# Redesigning a helical minibinder for an Actinomadura recombinase

The target is an Actinomadura protein containing a resolvase/invertase-type recombinase catalytic domain: MSSIRPDGGTVRKTDHPDQNGTELHTDKTRGTVRFAFYGCTPQRAETGRITHVQRAQQRAVAQEVIKQCGGQIVAEFFDTYTRHWTADIPPDTHRPWGQRPHARALIDALTTDTFDAVVIGDLSAATFGSTSVWDVVELLRQHHKTLWAPGIEGALDPDDLAQLLLVKVVTGTSIPRLRSADQ

The starting binder has 70 residues and three helices: SFLFFFLRNGKNQAILRAMAAIMRELKAKIKKAIKKSGGDPDDIFDALMKDEDFRKKKNELKSLYKELMQ

This is the structural model for those sequences.
């Protein structure tokens, strides 16, 4: 169960983003679960309009996801990613998630008390690059945070076999080997 | 244009609702398969992928995703 976070967190009020793909929003109430939105879209030659549309769309999906707990988006992180090799340089889809600029900004922010959970608006094979969604879940867990995604009730739970299978169906992500401490 | 943005946004919201409904159906079928089998997760996945009804729903989801990502 992804429960409502206790009162004790304070979200810094910031009207302006630190970076183009990173925005901070004010928290309106104590006790409301605070979400960082993460999204990404393929990079294209004429990218500004499509990026804006994709960011808005994925954010709207994320808003629907967090309604299940009355949550609020308080930060935004959005990347573009490459899908094609350039000479011998692999595309971002073949590279770790944290090498993306705004994913790195989100990861760097995990040590702060500005959000309680991360929500994505698009659960696909490309969302986290070569990083398994379950490795992202574990990274967040180490900072006492959760990951939420469309089509999943509550936070992603690596101990829920139905979720493991559903995520494999949707993204192709392998079921983690660790059902116990044998790895 | 402004009109193009609004038309695309409205279409995308309908697609997202349809995708969410399919996700719920797939999860329900997965839960039934787990309860019925109790076996190895990879065997359950393989059985689900051989079920014509399940594959049709998965393919619908994939088609909606492709349309969304255009």
């Amino acid at each position: 169960m992804s429960s409502i976070r206790p009162d004790g967190g304070t979200v810094r009020k910031t009207d302006h983003p630190d970076q183009n793909g990173t925005e901070l929003h004010t928290d309106k109430t104590r006790g409301t679960v605070r979400f960082a939105f993460y999204g990404c879209t393929p990079q294209r030659a004429e990218t500004g309009r499509i990026t804006h549309v994709q960011r808005a769309q994925q954010r709207a999906v994320a808003q629907e996801v967090i309604k299940q707990c009355g949550g609020q988006i308080v930060a935004e992180f959005f990347d573009t990613y490459t899908r094609h090799w350039t000479a011998d340089i692999p595309p971002d889809t073949h590279r770790p998630w944290g090498q993306r600029p705004h994913a790195r900004a989100l990861i760097d922010a995990l040590t702060t008390d500005t959000f309680d959970a991360v929500v994505i608006g698009d659960l696909s094979a490309a969302t986290f690059g070569s990083t398994s969604v379950w490795d992202v879940v574990e990274l967040l867990r180490q900072h006492h945070k959760t990951l939420w995604a469309p089509g999943i009730e509550g936070a992603l739970d690596p101990d829920d076999l139905a979720q493991l299978l559903l995520v494999k169906v949707v993204t192709g992500t392998s079921i983690p080997r660790l059902r116990s401490a044998d790895q | 244009s402004f009109l193009f943005f609004f038309l695309r946004n409205g279409k995308n919201q309908a697609i997202l609702r349809a995708m969410a409904a399919i996700m719920r159906e797939l999860k329900a079928k997965i839960k039934k398969a787990i309860k019925k089998s109790g076996g190895d997760p990879d065997d359950i996945f393989d059985a689900l992928m051989k079920d014509e009804d399940f594959r049709k729903k998965k393919n619908e989801l994939k088609s909606l995703y492709k349309e969304l990502m255009q």

The site includes a largely hydrophobic target helix carrying Leu161, Ala162, Leu165, Leu166, Lys168, Val169 and Val170, a helix bearing Gln57 and Val61, and loops at Asp122 and Gly151. All structures here are computed, as is every verdict on whether binding strengthens, weakens or holds.

Each design is compared with the baseline, the best design so far. Residues being replaced always belong to the binder, and the residues they touch belong to the target.

## Design 1

Q: What comes of valine in place of Pro41, tyrosine in place of Phe54 and valine in place of Leu68? Pro41 rests on target Leu161, Phe54 rests on Val169, and Leu68 grazes Gln57.

A: The design is inferior by the score. Binder Val41 meets Leu165 instead, Tyr54 only brushes Val169, and Val68 grazes Gln54. Looser cover of the hydrophobic helix may be the cost.

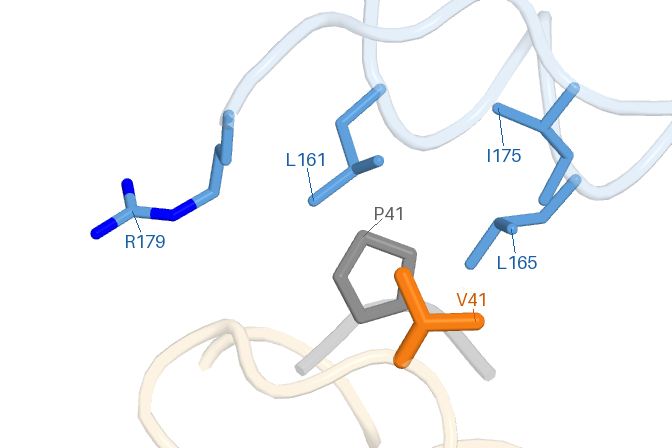
Valine in place of Pro41 near target Leu161 and Leu165, with the old side chain gray, the new one orange and target residues blue. These views use one predicted model apiece and draw its polar contacts as dashes; the text counts only contacts that most of the models share.

## Design 2

Q: Leu16 touches target Val61, while Leu26 and Lys27 lie against Leu166. What happens with glutamate in place of Leu16, glycine in place of Leu26 and aspartate in place of Lys27?

A: By the score this is far inferior, and the binder cannot be placed reliably. Glycine and aspartate both tend to destabilize helices, so adjacent changes of this kind could undermine helix 1.

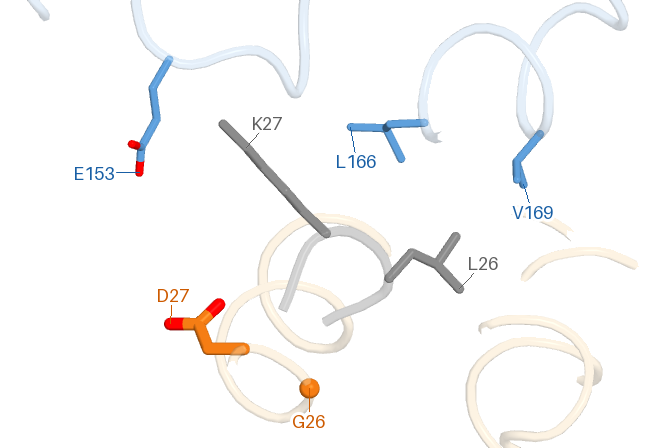
Aspartate in place of Lys27 and glycine in place of Leu26, overlaid on the earlier pose near target Glu153, Leu166 and Val169.

## Design 3

Q: How does the binder fare with arginine in place of Gln13, glutamate in place of Lys27 and leucine in place of Met69? Gln13 has no lasting partner, Lys27 meets target Leu166, and Met69 skims Gln54 and Asp122.

A: The score is about level, and the baseline stays. Binder Arg13 forms a salt bridge with Glu64 but sits near Lys67, and Glu27 approaches Asp160. Leu69 gains a backbone hydrogen bond with Gln54 and leans on Asp122. Like-charge repulsion may cancel the gains.

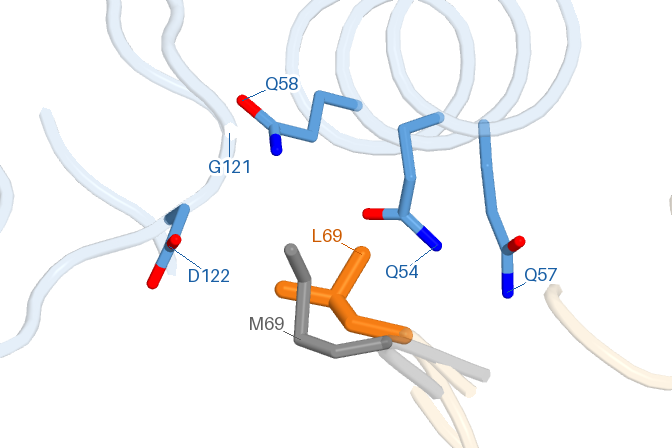
Leucine in place of Met69 near target Gln54 and Asp122, with the old binder overlaid on the new pose.

## Design 4

Q: Met23 nestles among target Gly151, Leu166 and Val170, Lys58 meets Val169, and Met69 sits at the margin. What follows from tyrosine in place of Met23, phenylalanine in place of Lys58 and arginine in place of Met69?

A: The result is inferior by the score. Binder Phe58 covers Leu165, Leu166 and Val169, and Arg69 pairs with Asp122, but Tyr23 swings toward Asp160 and Gln163. The binder moves and its Ile30 loses Leu166, suggesting that the new contacts displace better ones.

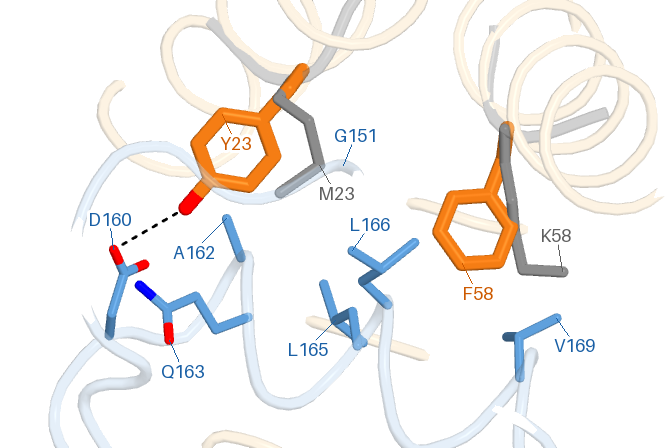
Tyrosine in place of Met23 and phenylalanine in place of Lys58 near target Asp160, Leu166 and Val169, with the old binder overlaid on the new pose.

## Design 5

Q: What about tyrosine in place of Ser1, tyrosine in place of Leu16 and asparagine in place of Met23? Ser1 is free, Leu16 meets target Val61, and Met23 lies among Gly151, Leu166 and Val170.

A: This design proves inferior by the score. Neither tyrosine finds a steady partner, and binder Asn23 hardly reaches methionine's neighbors. A short polar side chain probably leaves that hydrophobic spot underfilled.

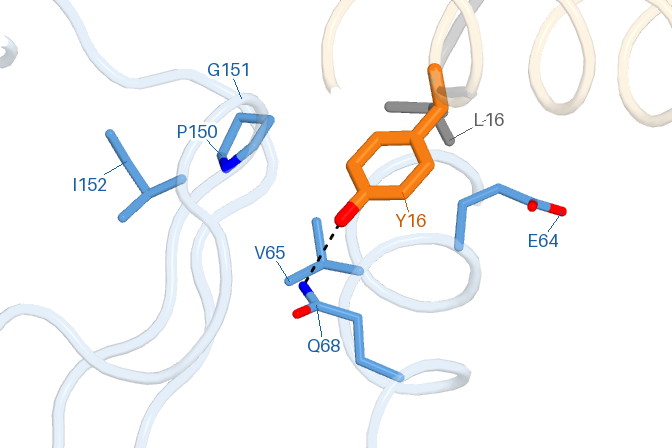
Tyrosine in place of Leu16 near target Glu64 and Pro150, with the old binder overlaid on the new pose.

## Design 6

Q: Arg8 grazes target Val53, and Met23 and Leu26 share Leu166. What is the effect of isoleucine in place of Arg8, threonine in place of Met23 and phenylalanine in place of Leu26?

A: The score marks it as inferior. Binder Ile8 makes no stable contact, Phe26 keeps Leu166, and Thr23 hydrogen-bonds to the Gly151 backbone. As the binder resettles, its Leu16 and Ile30 lose Val61 and Leu166 respectively. One hydrogen bond seems a poor trade for methionine's reach.

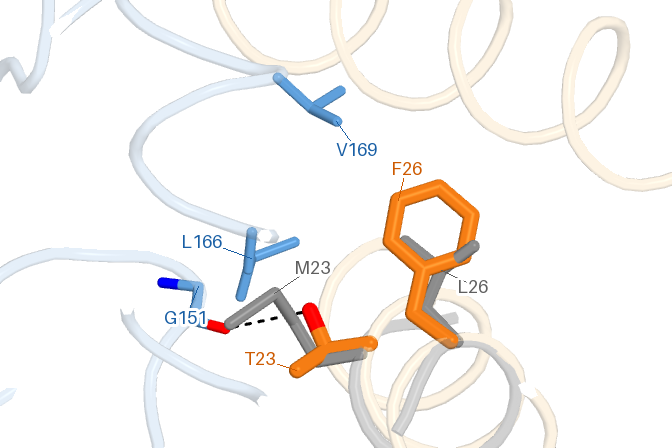
Threonine in place of Met23 and phenylalanine in place of Leu26 near target Gly151 and Leu166, with the old binder overlaid on the new pose.

## Design 7

Q: What comes of threonine in place of Phe2, glutamate in place of Gln13 and glutamine in place of Leu61? The first two have no regular partner, and Leu61 brushes target Val170.

A: The design is superior by the score and becomes the baseline, carrying all three changes forward. Binder Thr2 and Glu13 remain free, Gln61 settles against Val170, and the unchanged Arg24 gains a salt bridge with Glu153. These contacts may help, though no single change can be credited.

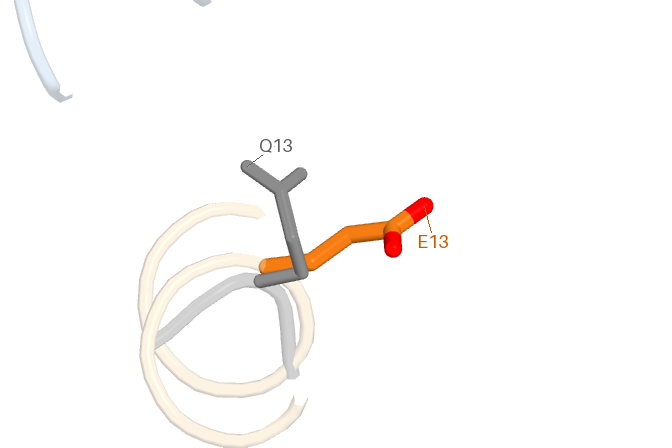
Glutamate in place of Gln13, with the old binder overlaid on the new pose and no target residue near enough to draw.

## Design 8

Q: Asn12 now hydrogen-bonds to target Gln57, Arg24 pairs with Glu153, and Phe54 covers Val169. What happens with threonine in place of Asn12, phenylalanine in place of Arg24 and isoleucine in place of Phe54?

A: The score hardly moves, so the baseline stands. Binder Thr12 preserves the hydrogen bond, Phe24 has no partner, and Ile54 only skims Val169. The salt bridge appears dispensable, unless a new contact between binder Met69 and Gln58 compensates.

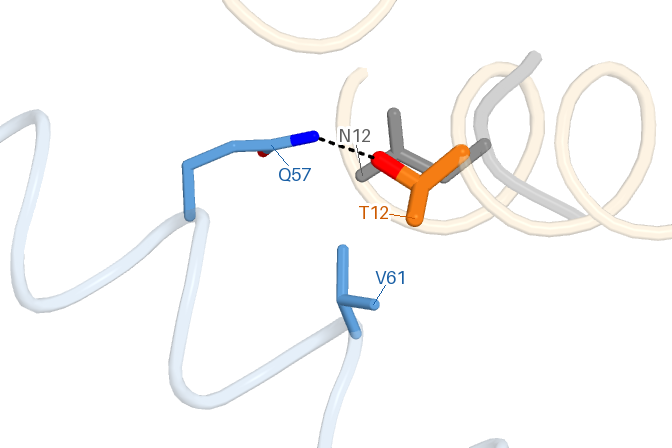
Threonine in place of Asn12 near target Gln57 and Val61.

## Design 9

Q: What follows from serine in place of Leu16, alanine in place of Arg24 and methionine in place of Ile34? Leu16 meets target Val61 and Glu64, Arg24 pairs with Glu153, and Ile34 covers Leu161, Ala162 and Leu165.

A: It is inferior to the baseline by the score. Binder Met34 keeps the same partners, Ala24 has none, and Ser16 scarcely reaches Val61. Binder Lys27 also loses a salt bridge with Asp160. Since Arg24 is expendable in design 8, the other losses are likelier causes.

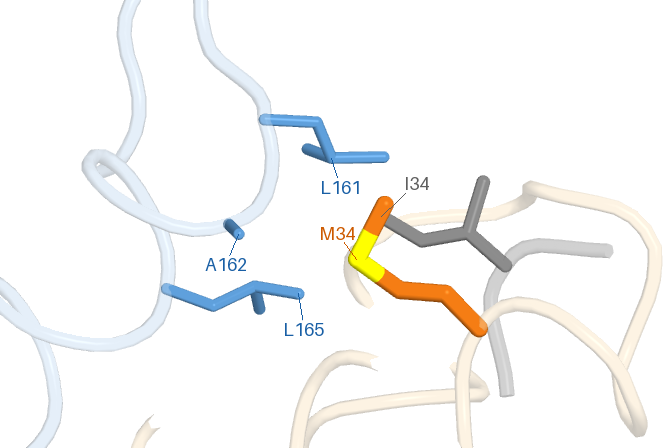
Methionine in place of Ile34 near target Leu161, Ala162 and Leu165.

## Design 10

Q: Leu16 lies against target Val61 and Glu64, Ile44 against Leu165, and Gln61 against Val170. How do lysine in place of Leu16, tyrosine in place of Ile44 and methionine in place of Gln61 fare?

A: Together they are far inferior by the score. Binder Tyr44 adds Leu161, but Lys16 merely grazes Gln57 and Gln58, and Met61 loses touch. The binder repositions, pulling its Met23 from Gly151 and its Leu26 from Leu166, which plausibly loosens the center of the interface.

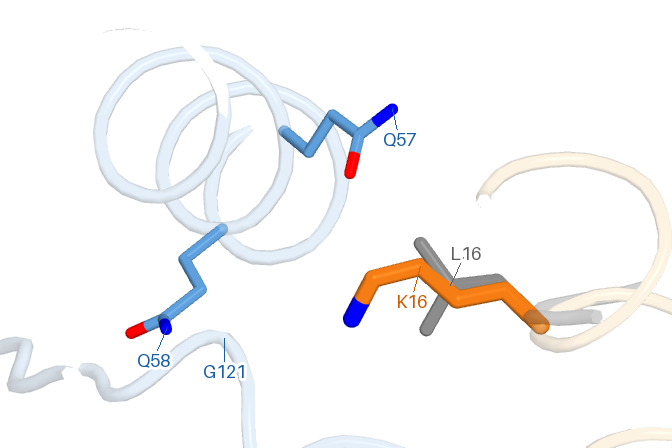
Lysine in place of Leu16 near target Gln57 and Gln58, with the old binder overlaid on the new pose.

## Design 11

Q: What about leucine in place of Ile30, aspartate in place of Phe45 and histidine in place of Gln70? Ile30 covers target Ala162, Leu165 and Leu166, Phe45 covers Leu165, Lys168 and Val169, and Gln70 grazes Gln54.

A: The design is far inferior by the score, with no trustworthy binding arrangement. Burying aspartate's charge against leucine and valine is a likely problem, though the shape change at position 30 may also count.

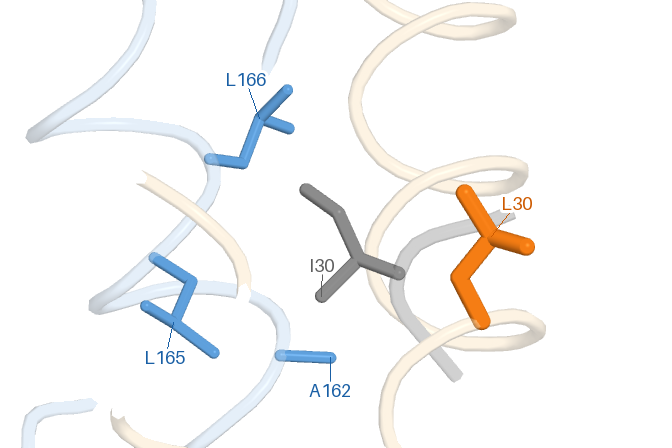
Leucine in place of Ile30, overlaid on the earlier pose near target Ala162, Leu165 and Leu166.

## Design 12

Q: Lys27 meets target Asp160 and Ala162, while Ile34 and Phe45 share Leu165. What comes of arginine in place of Lys27, valine in place of Ile34 and methionine in place of Phe45?

A: By the score it is roughly equal, and the baseline remains. In an altered pose, binder Arg27 pairs with Glu153 and hydrogen-bonds to the Gly151 backbone, while Val34 gives up Leu165. Met45 retains all of phenylalanine's partners, so a long nonpolar chain can apparently stand in for the ring.

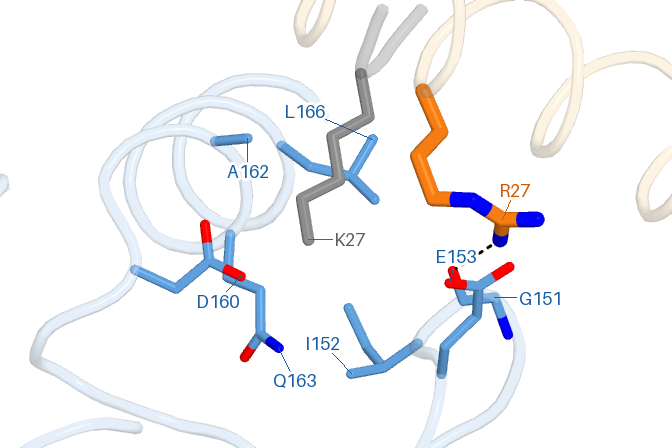
Arginine in place of Lys27 near target Gly151, Glu153 and Leu166.

## Design 13

Q: What is the effect of serine in place of Arg8, lysine in place of Phe45 and leucine in place of Lys58? Arg8 hydrogen-bonds to target Gln57, Phe45 spans Leu165, Lys168 and Val169, and Lys58 meets Val169.

A: The outcome is inferior by the score. Binder Leu58 adds Val170, but Ser8 loses contact and Lys45 turns to Ile175. The binder slides, breaking the salt bridge between its Asp42 and target Lys168. A charge at position 45 probably suits this patch poorly.

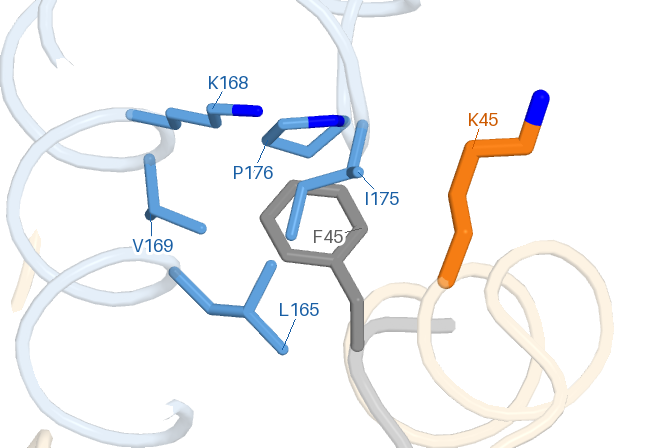
Lysine in place of Phe45 near target Leu165, Lys168 and Ile175.

## Design 14

Q: Met23 sits among target Gly151, Leu166 and Val170, Phe54 meets Val169, and Leu68 touches Gln57 and Val61. What happens with phenylalanine in place of Met23, alanine in place of Phe54 and lysine in place of Leu68?

A: The score is far inferior, and no dependable pose emerges. A rigid ring may not fit where methionine bends, and alanine may leave a cavity, but these explanations cannot be separated.

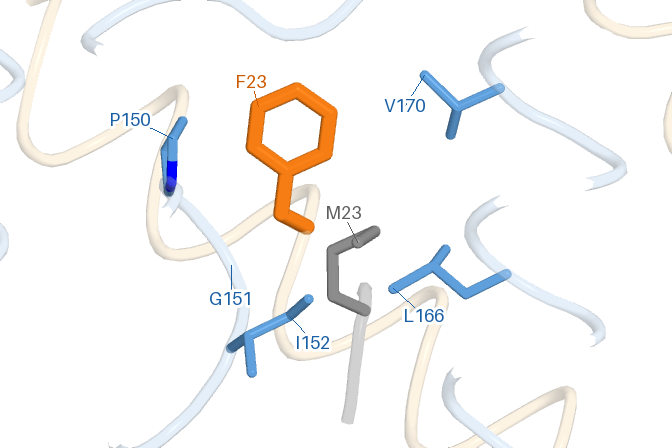
Phenylalanine in place of Met23 near target Gly151, Leu166 and Val170.

## Design 15

Q: What follows from tryptophan in place of Asn9, valine in place of Ile34 and glutamine in place of Tyr65? Asn9 has no partner, Ile34 covers target Leu161, Ala162 and Leu165, and Tyr65 hydrogen-bonds to Asp122.

A: Superior by the score, this design becomes the baseline with all three changes. Binder Trp9 lies across Ala56, Gln57 and Ala60, Val34 keeps Leu161 and Ala162, and Gln65 retains the hydrogen bond and meets Ser124.

The binder tilts its contacts toward this region: its Phe4 reaches Arg49 and Ile50 and its Phe5 reaches His52, while its Arg24 and Leu26 slip from their partners. Small alanines leave room for a broad ring, so tryptophan plausibly anchors the extension, though it is never tested alone.

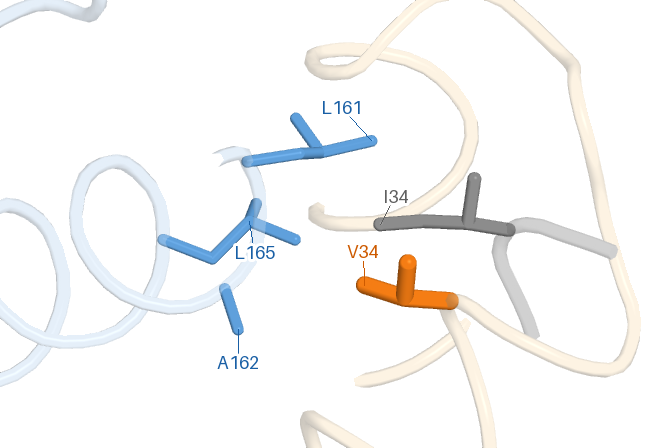
Valine in place of Ile34 near target Leu161, Ala162 and Leu165.

## Design 16

Q: Asn12 hydrogen-bonds to target Gln57, Leu16 also meets Gln57, and Ile30 covers Ala162, Leu165 and Leu166. How do isoleucine in place of Asn12, alanine in place of Leu16 and valine in place of Ile30 fare?

A: They leave the design far inferior by the score. Binder Ile12 cannot make the side-chain hydrogen bond, Ala16 moves to Val61, and Val30 loses Leu166. In the new pose, binder Phe4 and Phe5 let go of Arg49, Ile50 and His52. Helix 1 seems to lose support at both ends.

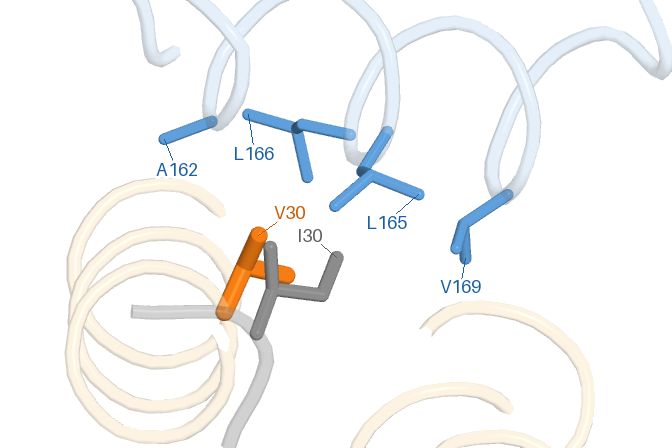
Valine in place of Ile30 near target Ala162, Leu165 and Leu166.

## Design 17

Q: What about phenylalanine in place of Arg8, asparagine in place of Leu16 and tyrosine in place of Leu26? Arg8 meets target Ile50 and Val53 near the like-charged Arg44, Leu16 touches Gln57, and Leu26 skims Leu166 and Val169.

A: The score is essentially unchanged, and the baseline holds. Binder Phe8 keeps Ile50 and Val53 without the repulsion, and Tyr26 covers Leu166, Val169 and Val170. Asn16 only brushes Val61, and binder Phe45 loses Leu165, so gains and losses may balance.

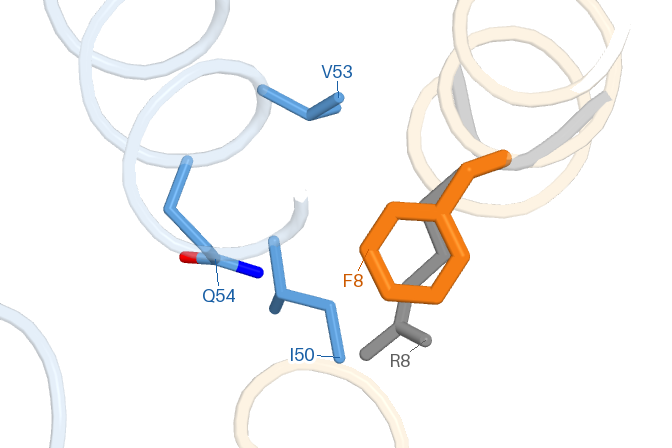
Phenylalanine in place of Arg8 near target Ile50 and Val53.

## Design 18

Q: Ser1 grazes target Arg49, Phe45 spans Leu165, Lys168 and Val169, and Met69 touches Pro42, Arg44, Gln54 and Asp122. What comes of glycine in place of Ser1, leucine in place of Phe45 and phenylalanine in place of Met69?

A: By the score the design is inferior. Binder Gly1 is free, Leu45 keeps only Lys168, and Phe69 turns toward Gln57 and Gln58. Binder Phe4 and Arg8 both lose Ile50. Leucine may lack the reach of phenylalanine or methionine at position 45.

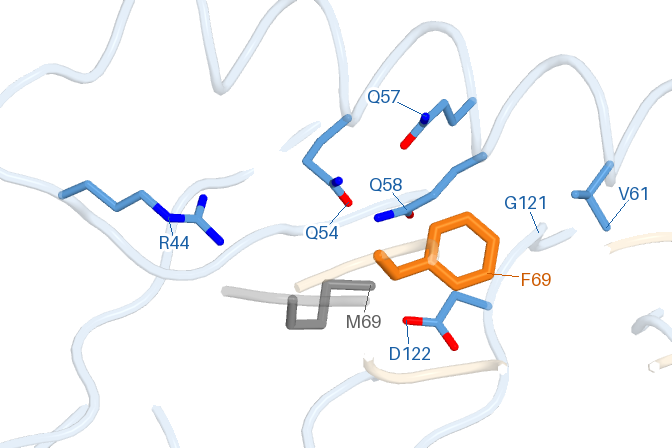
Phenylalanine in place of Met69 near target Gln57, Gln58 and Asp122.

## What this target wants

Design 15 is the best overall, far superior to the start by the score, with a confidently predicted interface. It carries Thr2, Trp9, Glu13, Val34, Gln61 and Gln65: STLFFFLRWGKNEAILRAMAAIMRELKAKIKKAVKKSGGDPDDIFDALMKDEDFRKKKNEQKSLQKELMQ

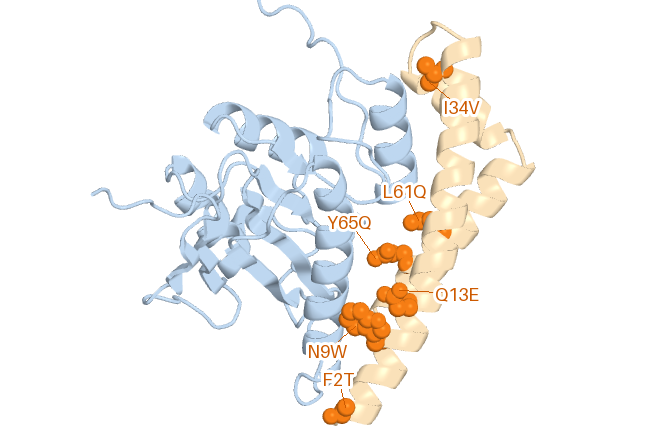
The final complex, with the target pale blue, the binder pale orange and the side chains that differ from the start as orange spheres.

Because changes come in groups, the lessons for single positions are inferences. The predictions favor nonpolar cover of the target helix from Leu161 to Val170, supplied chiefly by binder Met23, Ile30, Val34 and Phe45, with Asp42 pairing with target Lys168. Every design that replaces Met23 or Ile30 is inferior. Position 34 accepts isoleucine or valine, and position 45 accepts phenylalanine or methionine.

The predictions also favor extending helix 1 across target Arg49 to Ala60 through the aromatic binder residues Phe4, Phe5 and Trp9. Hydrogen bonds suit the polar edges, from asparagine or threonine at binder position 12 to target Gln57, and from binder Gln65 to target Asp122. Leucine is the safest choice at binder position 16, although asparagine is tolerated in one combination.

What the predictions discourage is a charge at binder position 45, a ring or short polar side chain at 23, and new contacts won by pulling the binder off the hydrophobic helix.